# Nanobody recognition of CbpM

The target is the chaperone modulatory protein CbpM.

Target sequence: MSRTPSTVVCEAVELIEGDALSVEQLARLCGVAPQWVLARVRDELLSATWRGGVCTFSATTVWRAQQMAAIERQFDADPALAALVADLSEELQRLRAELAYCRARGL

Starting nanobody, numbered sequentially rather than by an antibody scheme: QVQLVETGGGSVQAGDSLTLSCAASERIDDSTIWGWYRQVPGKEREPVAALYVAIGYTNYADSVEGRFTISRDNAKNTMYLRMSSLKPEDTAVYYCAAAVIPLGRPLQTYWGQGTQVTVSS

Folding the sequences together gives this model.
């Protein structure tokens, strides 16, 4: 929604085991530089959770970021296009799950 | 497994046109990104054109913009690359690709075997 300040800094934080990832961990999983991650958060293409001035990421965001990074790399797509494709893929997956549920119930 | 087969390559003279085809062995999801790439011996494979099926969007490498057109025939699971005003620099092996996003898995890309395009001056 709102833009973060241009000087937002995500500090390294010792992760408690669970589902929260640091900027560095997300970047590693996507094969990108940490500044890639921060830029996509700044442009509101990736969501981050803020805890005391430190941004962290959920497992759902990992999937989205991995898809965006792959699309940008393979197709030389700009970030907004990669994010749009990720949005549509997420919606398609949701609809397919709903359809499978309905069919299992005979609806 | 999706299989892709390119056809339509050949030898032509500068200024000529060619149309390449890429047929898929089965219907591919509307979230698919179709692509054409080309490779000159001794160089890395480079993107030429992409078609984002879900939104009907296309883009092109700067070197082919205005000369090449990517399109598809949904009924036949076939993608096309119409190449006009061909130049000797367009000589390469052309590959089609289809990238799909399977549920809960990374982007999966299927590649064709390639078709040679040779443009004589």
């Amino acid at each position: 929604m709102s833009r973060t300040p241009s000087t937002v800094v995500c500090e390294a934080v010792e992760l408690i085991e669970g589902d929260a990832l640091s900027v560095e961990q997300l970047a590693r999983l996507c094969g990108v530089a940490p500044q890639w991650v921060l830029a996509r958060v700044r442009d509101e293409l990736l969501s981050a959770t803020w805890r005391g001035g430190v941004c962290t990421f959920s497992a759902t965001t990992v999937w989205r970021a991995q898809q965006m990074a792959a699309i940008e790399r393979q197709f030389d797509a700009d970030p907004a296009l990669a994010a749009l494709v990720a949005d549509l893929s997420e919606e398609l997956q949701r609809l397919r799950a709903e359809l499978a549920y309905c069919r299992a119930r005979g609806l | 497994q999706v299989q892709l087969v390119e056809t339509g390559g050949g030898s032509v003279q500068a200024g000529d046109s060619l149309t390449l085809s890429c047929a898929a062995s089965e219907r591919i999801d509307d979230s698919t990104i179709w692509g054409w790439y080309r490779q000159v011996p001794g160089k890395e494979r480079e993107p030429v054109a992409a078609l984002y099926v879900a939104i009907g969007y296309t883009n092109y490498a700067d070197s082919v913009e205005g000369r090449f057109t990517i399109s598809r025939d949904n009924a036949k699971n076939t993608m096309y690359l119409r190449m006009s005003s061909l130049k000797p620099e367009d000589t390469a092996v052309y590959y089609c690709a289809a990238a799909v996003i399977p549920l809960g898995r990374p982007l999966q890309t299927y590649w064709g075997q390639g078709t040679q395009v040779t443009v004589s001056s």

All structures and binding outcomes described here are computed predictions, not measurements.

## CDR3 and CDR1 near target Ser89

The first design carries Ile101Leu in CDR3 and ranks level with the starting nanobody, which remains the working design. The start has no reliable placement on CbpM. Leu101 lies against target Gln67, Val85 and Ser89, with backbone hydrogen bonds to Ser89 and Gln93, yet these contacts bring no predicted gain.

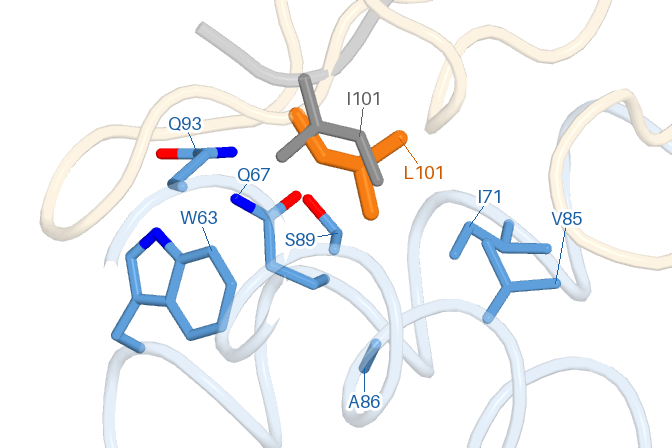
Ile101Leu, with the old side chain gray, the new one orange and target residues, including Gln67, Val85 and Ser89, blue. These views use one predicted model apiece and draw its polar contacts as dashes; the text goes by what most predictions agree on, which may be fewer bonds.

Ser31Asn/Ile101Leu/Arg105Ser ranks better and becomes the working design. Asn31 in CDR1 rests on target Leu92, Leu101 grazes the same helix, and Ser105 brushes target Trp63 and Gln66. Since Ile101Leu is neutral alone, the gain probably needs at least one of its companions.

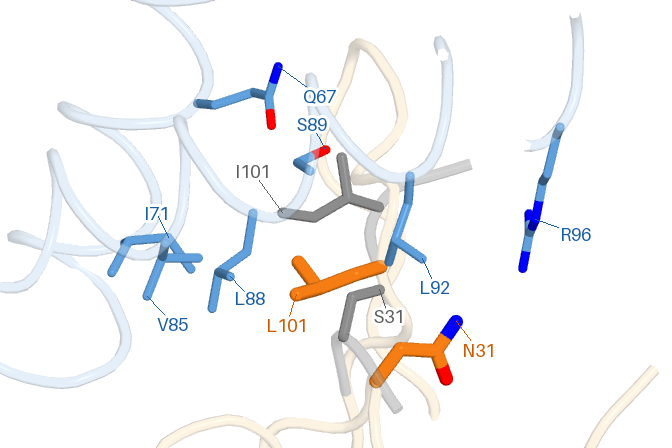
Ile101Leu and Ser31Asn near target Val85, Ser89 and Leu92.

## The loops around target Phe75, Leu81 and Val85

Ile55Val/Leu103Arg/Gly104Glu is predicted to be strongly deleterious. In the working design, Ile55 meets target Leu84, while Leu103 covers target Gln67 and Ile71 and makes a backbone hydrogen bond to Ser89. The variant has no dependable pose. New charges beside a partly nonpolar surface are a plausible cause.

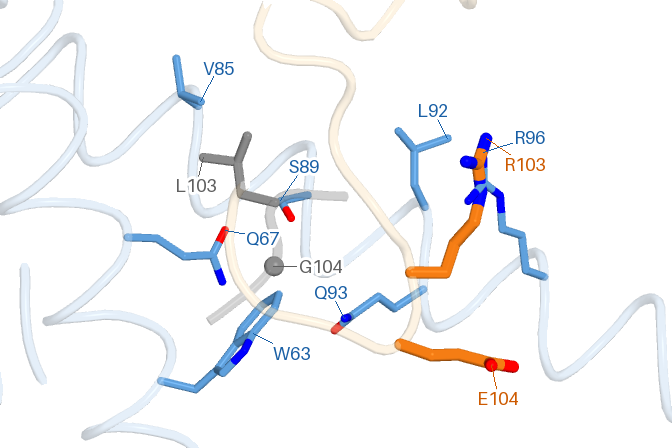
Leu103Arg and Gly104Glu overlaid on the earlier pose, near target Trp63, Gln67 and Ser89.

Tyr52Val/Ile55Trp/Pro102Phe ranks far worse. Beforehand, Tyr52 and Ile55 of CDR2 cover target Leu81, Leu84 and Val85, and Pro102 lies along the target helix from Ser89 to Arg96. The variant cannot be placed with confidence even though every replacement is hydrophobic, which suggests that shape matters too.

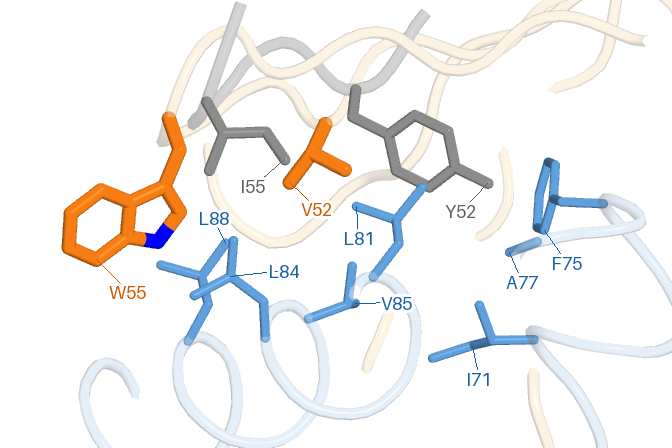
Tyr52Val and Ile55Trp beside target Leu81, Leu84 and Val85.

Ile33Thr/Tyr57Val/Gly104Ser is expected to hurt badly. The working design sets Ile33 against target Phe75 and Val85, and Tyr57 against target Leu81, whereas the variant finds no convincing fit. Smaller side chains may leave this nonpolar patch poorly covered, though losing the glycine could also be responsible.

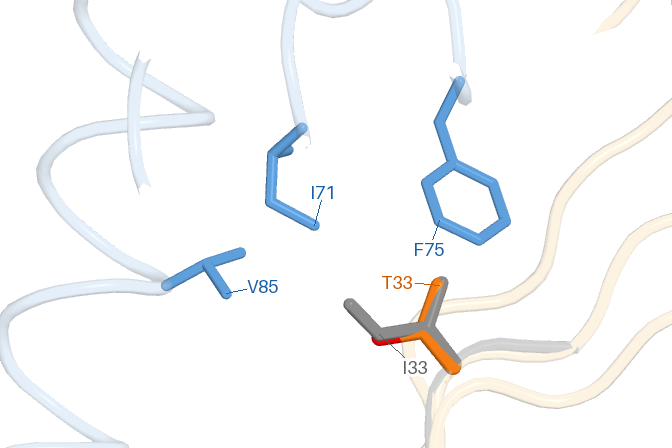
Ile33Thr superimposed on the earlier pose, with target Ile71, Phe75 and Val85.

With Tyr52Leu/Ala54Lys/Asn59Asp, the nanobody ranks far worse. Its placement becomes uncertain, so only the old contacts offer clues. The mutations remove an aromatic ring from target Leu81 and Val85, put a charge near target Leu88 and bring an acid toward target Asp76. Any of these could be unfavorable.

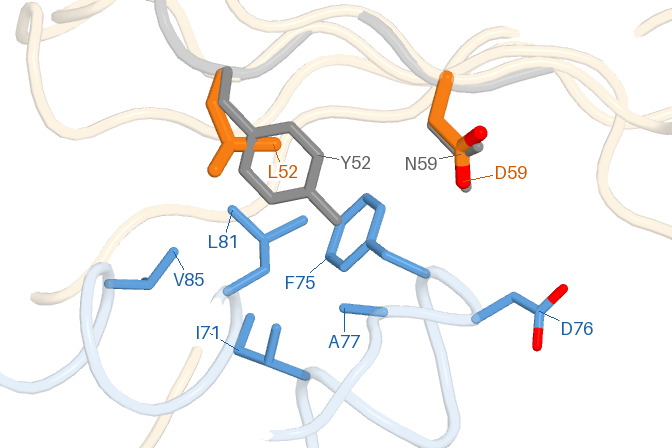
Tyr52Leu and Asn59Asp overlaid on the earlier pose, near target Phe75, Asp76 and Leu81.

## CDR3 positions 108 and 104

Gln108Thr is predicted to be neutral and is not kept. Neither side chain makes lasting contact with CbpM, which probably explains why the exchange matters so little.

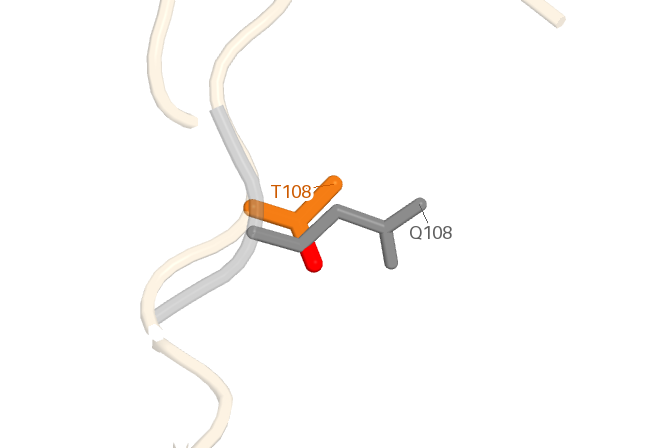
Gln108Thr, with no target residue close enough to draw.

Gly104Leu, on its own, ranks far worse. Gly104 only skims target Trp63, yet replacing it leaves the nanobody without a reliable pose. Glycine allows backbone angles and close approaches that other residues resist, and CDR3 may depend on this. The same effect could contribute to the earlier results with glutamate and serine here.

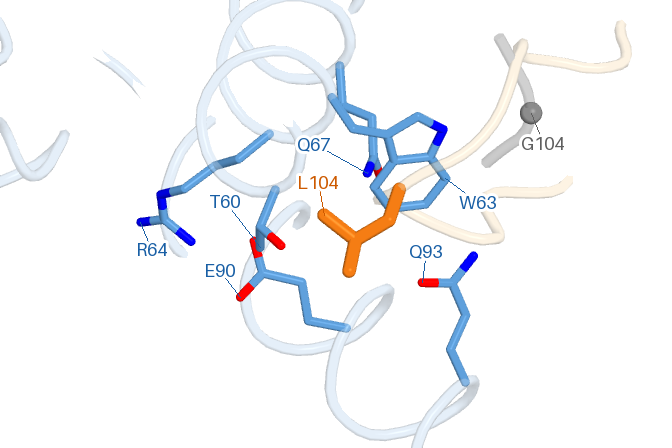
Gly104Leu laid onto the earlier pose, near target Trp63, Arg64 and Gln67.

## CDR2 at target Leu88

Ala54Ile ranks far better and is carried into the working design. Where alanine hardly reaches target Leu88, isoleucine nestles against Leu88, Ser89 and Leu92. CDR3 also gains backbone hydrogen bonds, from Leu101 to target Ser89 and Gln93 and from Pro102 to target Gln67. The larger branched side chain appears to fill a nonpolar gap and help seat the neighboring loop.

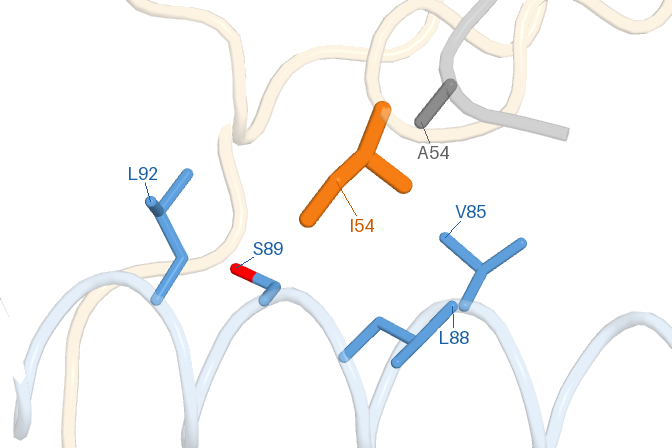
Ala54Ile among target Val85, Leu88, Ser89 and Leu92.

## The surface from target Trp63 to Arg96

Asp29Ile/Leu101Tyr/Gly104Trp is predicted to be highly deleterious. Some contacts are new: Tyr101 hydrogen-bonds to target Glu90, and Trp104 leans on target Trp63. However, the salt bridge from Asp29 to target Arg96 disappears, as do the backbone bond from position 101 to target Ser89 and the packing of Ile33 on target Val85. These losses, with that of the glycine, seem to outweigh the additions.

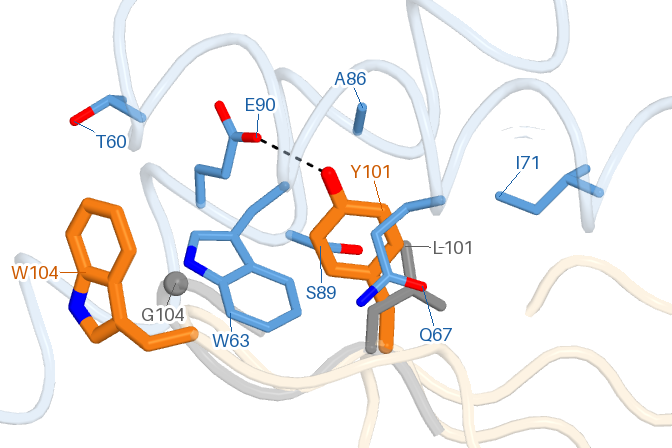
Leu101Tyr and Gly104Trp with target Trp63, Gln67 and Glu90.

Pro102Asp leaves the ranking essentially unchanged and is not adopted. Either residue bonds to target Gln67 through the backbone, which may explain the tolerance. Ile55 gains packing on target Leu88, while Leu101 loses its packing on target Gln67 and its backbone bond to Ser89.

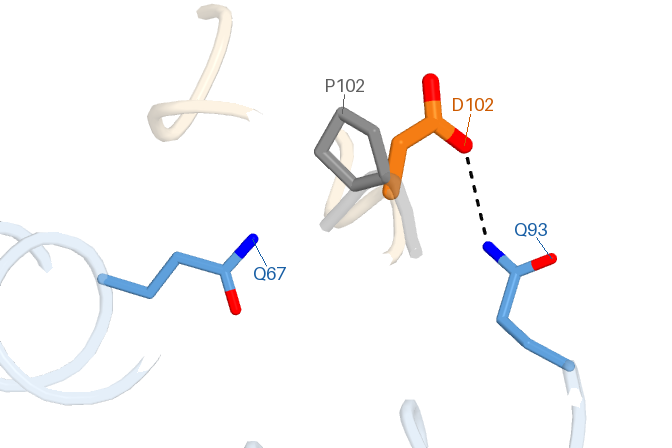
Pro102Asp beside target Gln67 and Gln93.

Ile55Val/Pro102Asp/Leu103Ile is expected to help and becomes the working design. Val55 settles on target Leu84 and Val85, where Ile55 made only glancing contacts. The backbone bond at position 102 moves from target Gln67 to Trp63. Ile103 keeps the packing on target Glu90 and Gln93 and adds Trp63, though the backbone bond to Gln93 goes.

Elsewhere, Leu101 shifts from target Gln67 to Trp63, and Asn31 closes on target Ser89 and Leu92. The benefit may come from this broad repacking, and no single mutation can be credited.

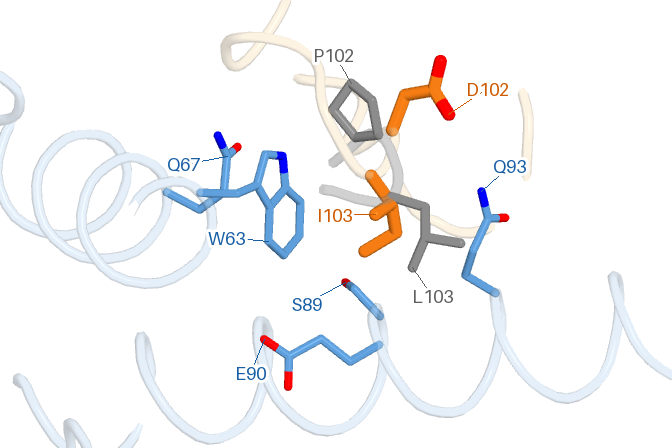
Leu103Ile and Pro102Asp near target Trp63, Glu90 and Gln93.

## Contacts across the target helices

Asn31Ser/Ile33Leu/Gly104Val ranks far worse. In the working design, Asn31 hydrogen-bonds to target Ser89 and Ile33 fits against target Ile71 and Phe75. The variant has no well-defined pose. Because replacing Gly104 might suffice for that, the result says little about either CDR1 mutation.

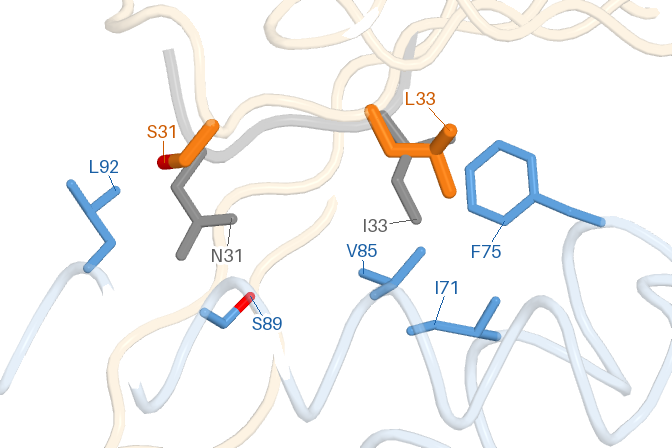
Ile33Leu and Asn31Ser overlaid on the earlier pose, with target Ile71, Phe75 and Ser89.

Ile54Gly/Ala99Gly/Ile103Pro is expected to hurt substantially. The glycines give up close packing on target Leu88 and Leu92 at position 54, and on target Phe75 at position 99. Target Trp63 loses its packing with binder residues 101 and 103 and its backbone bond with Asp102. New contacts from Tyr52 to target Phe75 and Ala77 apparently cannot compensate.

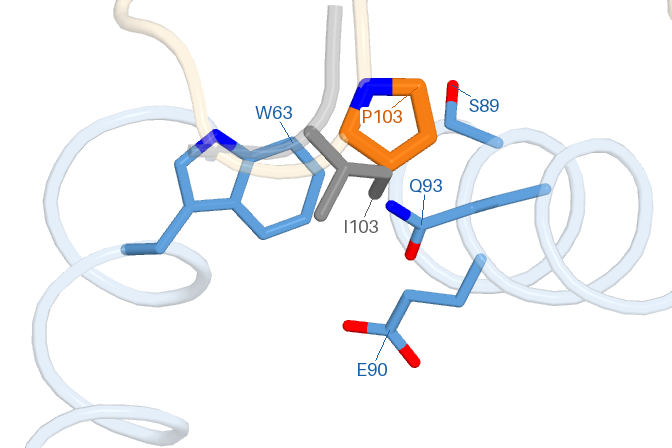
Ile103Pro with target Trp63, Ser89, Glu90 and Gln93.

For Ile54Ala/Asp102Tyr/Leu107Tyr, the predicted effect is strongly deleterious. The original residues engage target Leu88 and Leu92, Trp63, and Ala70, respectively, and no trustworthy pose survives their replacement. Reversing Ala54Ile is a likely contributor, although the bulky tyrosines may also fit poorly.

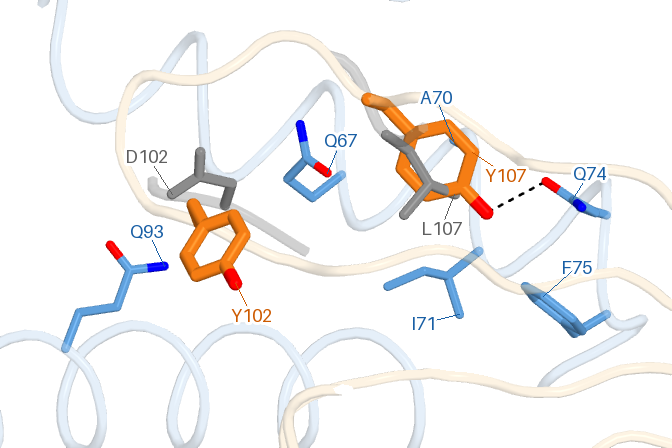
Leu107Tyr and Asp102Tyr near target Gln67, Ala70 and Gln74.

## The CDR2 tyrosines at target Leu81

Tyr57Gly ranks about the same, so the working design keeps its tyrosine. The contact with target Leu81 vanishes, but Ala50 and Tyr52 gain packing on target Phe75, and Tyr52 also reaches target Ala77. These adjustments may offset the missing ring.

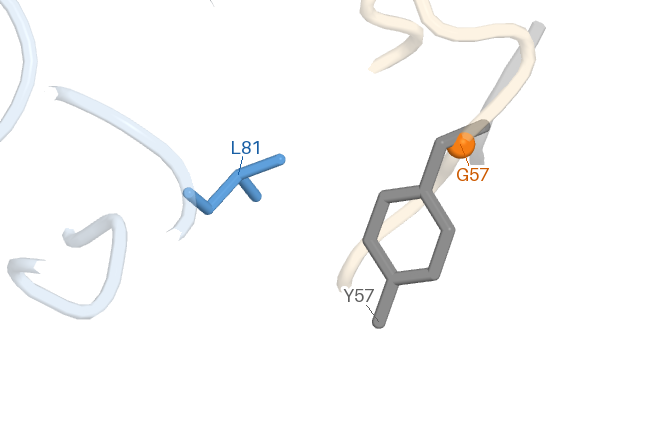
Tyr57Gly beside target Leu81.

Tyr52Glu ranks far worse. Tyrosine covers target Leu81 and Val85, whereas glutamate lies against Leu81 and Leu88, where shielding its charge from water is probably costly. The disturbance spreads: Ile54 loses target Leu92, and Leu101 and Asp102 lose their contacts with target Trp63, although framework Pro47 now meets target Phe75 and Asp76.

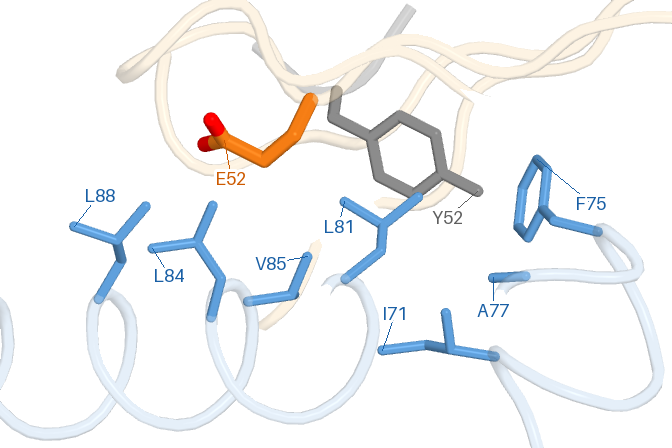
Tyr52Glu among target Leu81, Val85 and Leu88.

## The whole interface

The best design overall is Ser31Asn/Ala54Ile/Ile55Val/Ile101Leu/Pro102Asp/Leu103Ile/Arg105Ser. It ranks far better than the start, and its interface is predicted with confidence.

Final sequence: QVQLVETGGGSVQAGDSLTLSCAASERIDDNTIWGWYRQVPGKEREPVAALYVIVGYTNYADSVEGRFTISRDNAKNTMYLRMSSLKPEDTAVYYCAAAVLDIGSPLQTYWGQGTQVTVSS

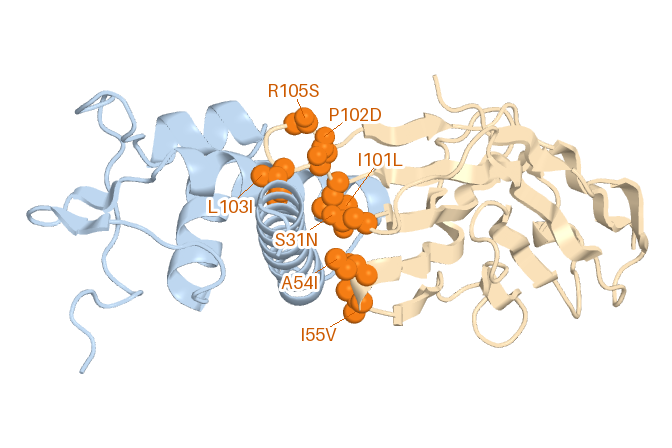
The final complex, with the target pale blue, the binder pale orange and side chains that differ from the start as orange spheres.

The predictions favor a binder that covers the nonpolar helical face of CbpM, from Leu81 to Leu92, with well-fitted hydrophobic side chains. The clearest single gain is isoleucine at binder position 54, against target Leu88 and Leu92. Tyr52 and Val55 extend that cover. Ile33, Ala99 and framework Tyr37 surround target Phe75, while the aliphatic Leu101 and Ile103 meet target Trp63.

Polar contacts border this core, although their individual worth is untested. Asp29 pairs with target Arg96, Asn31 with target Ser89, and Tyr37 and Thr109 with target Gln74. Backbone hydrogen bonds tie CDR3 to target Trp63 and Gln67.

The predictions tolerate Tyr57Gly, Pro102Asp and Gln108Thr. They disfavor glutamate at position 52 and a small residue at 54, and every design that replaces Tyr52 or Gly104 ranks far worse. They therefore favor keeping the aromatic ring at 52 and the glycine at 104, however lightly that glycine touches the target.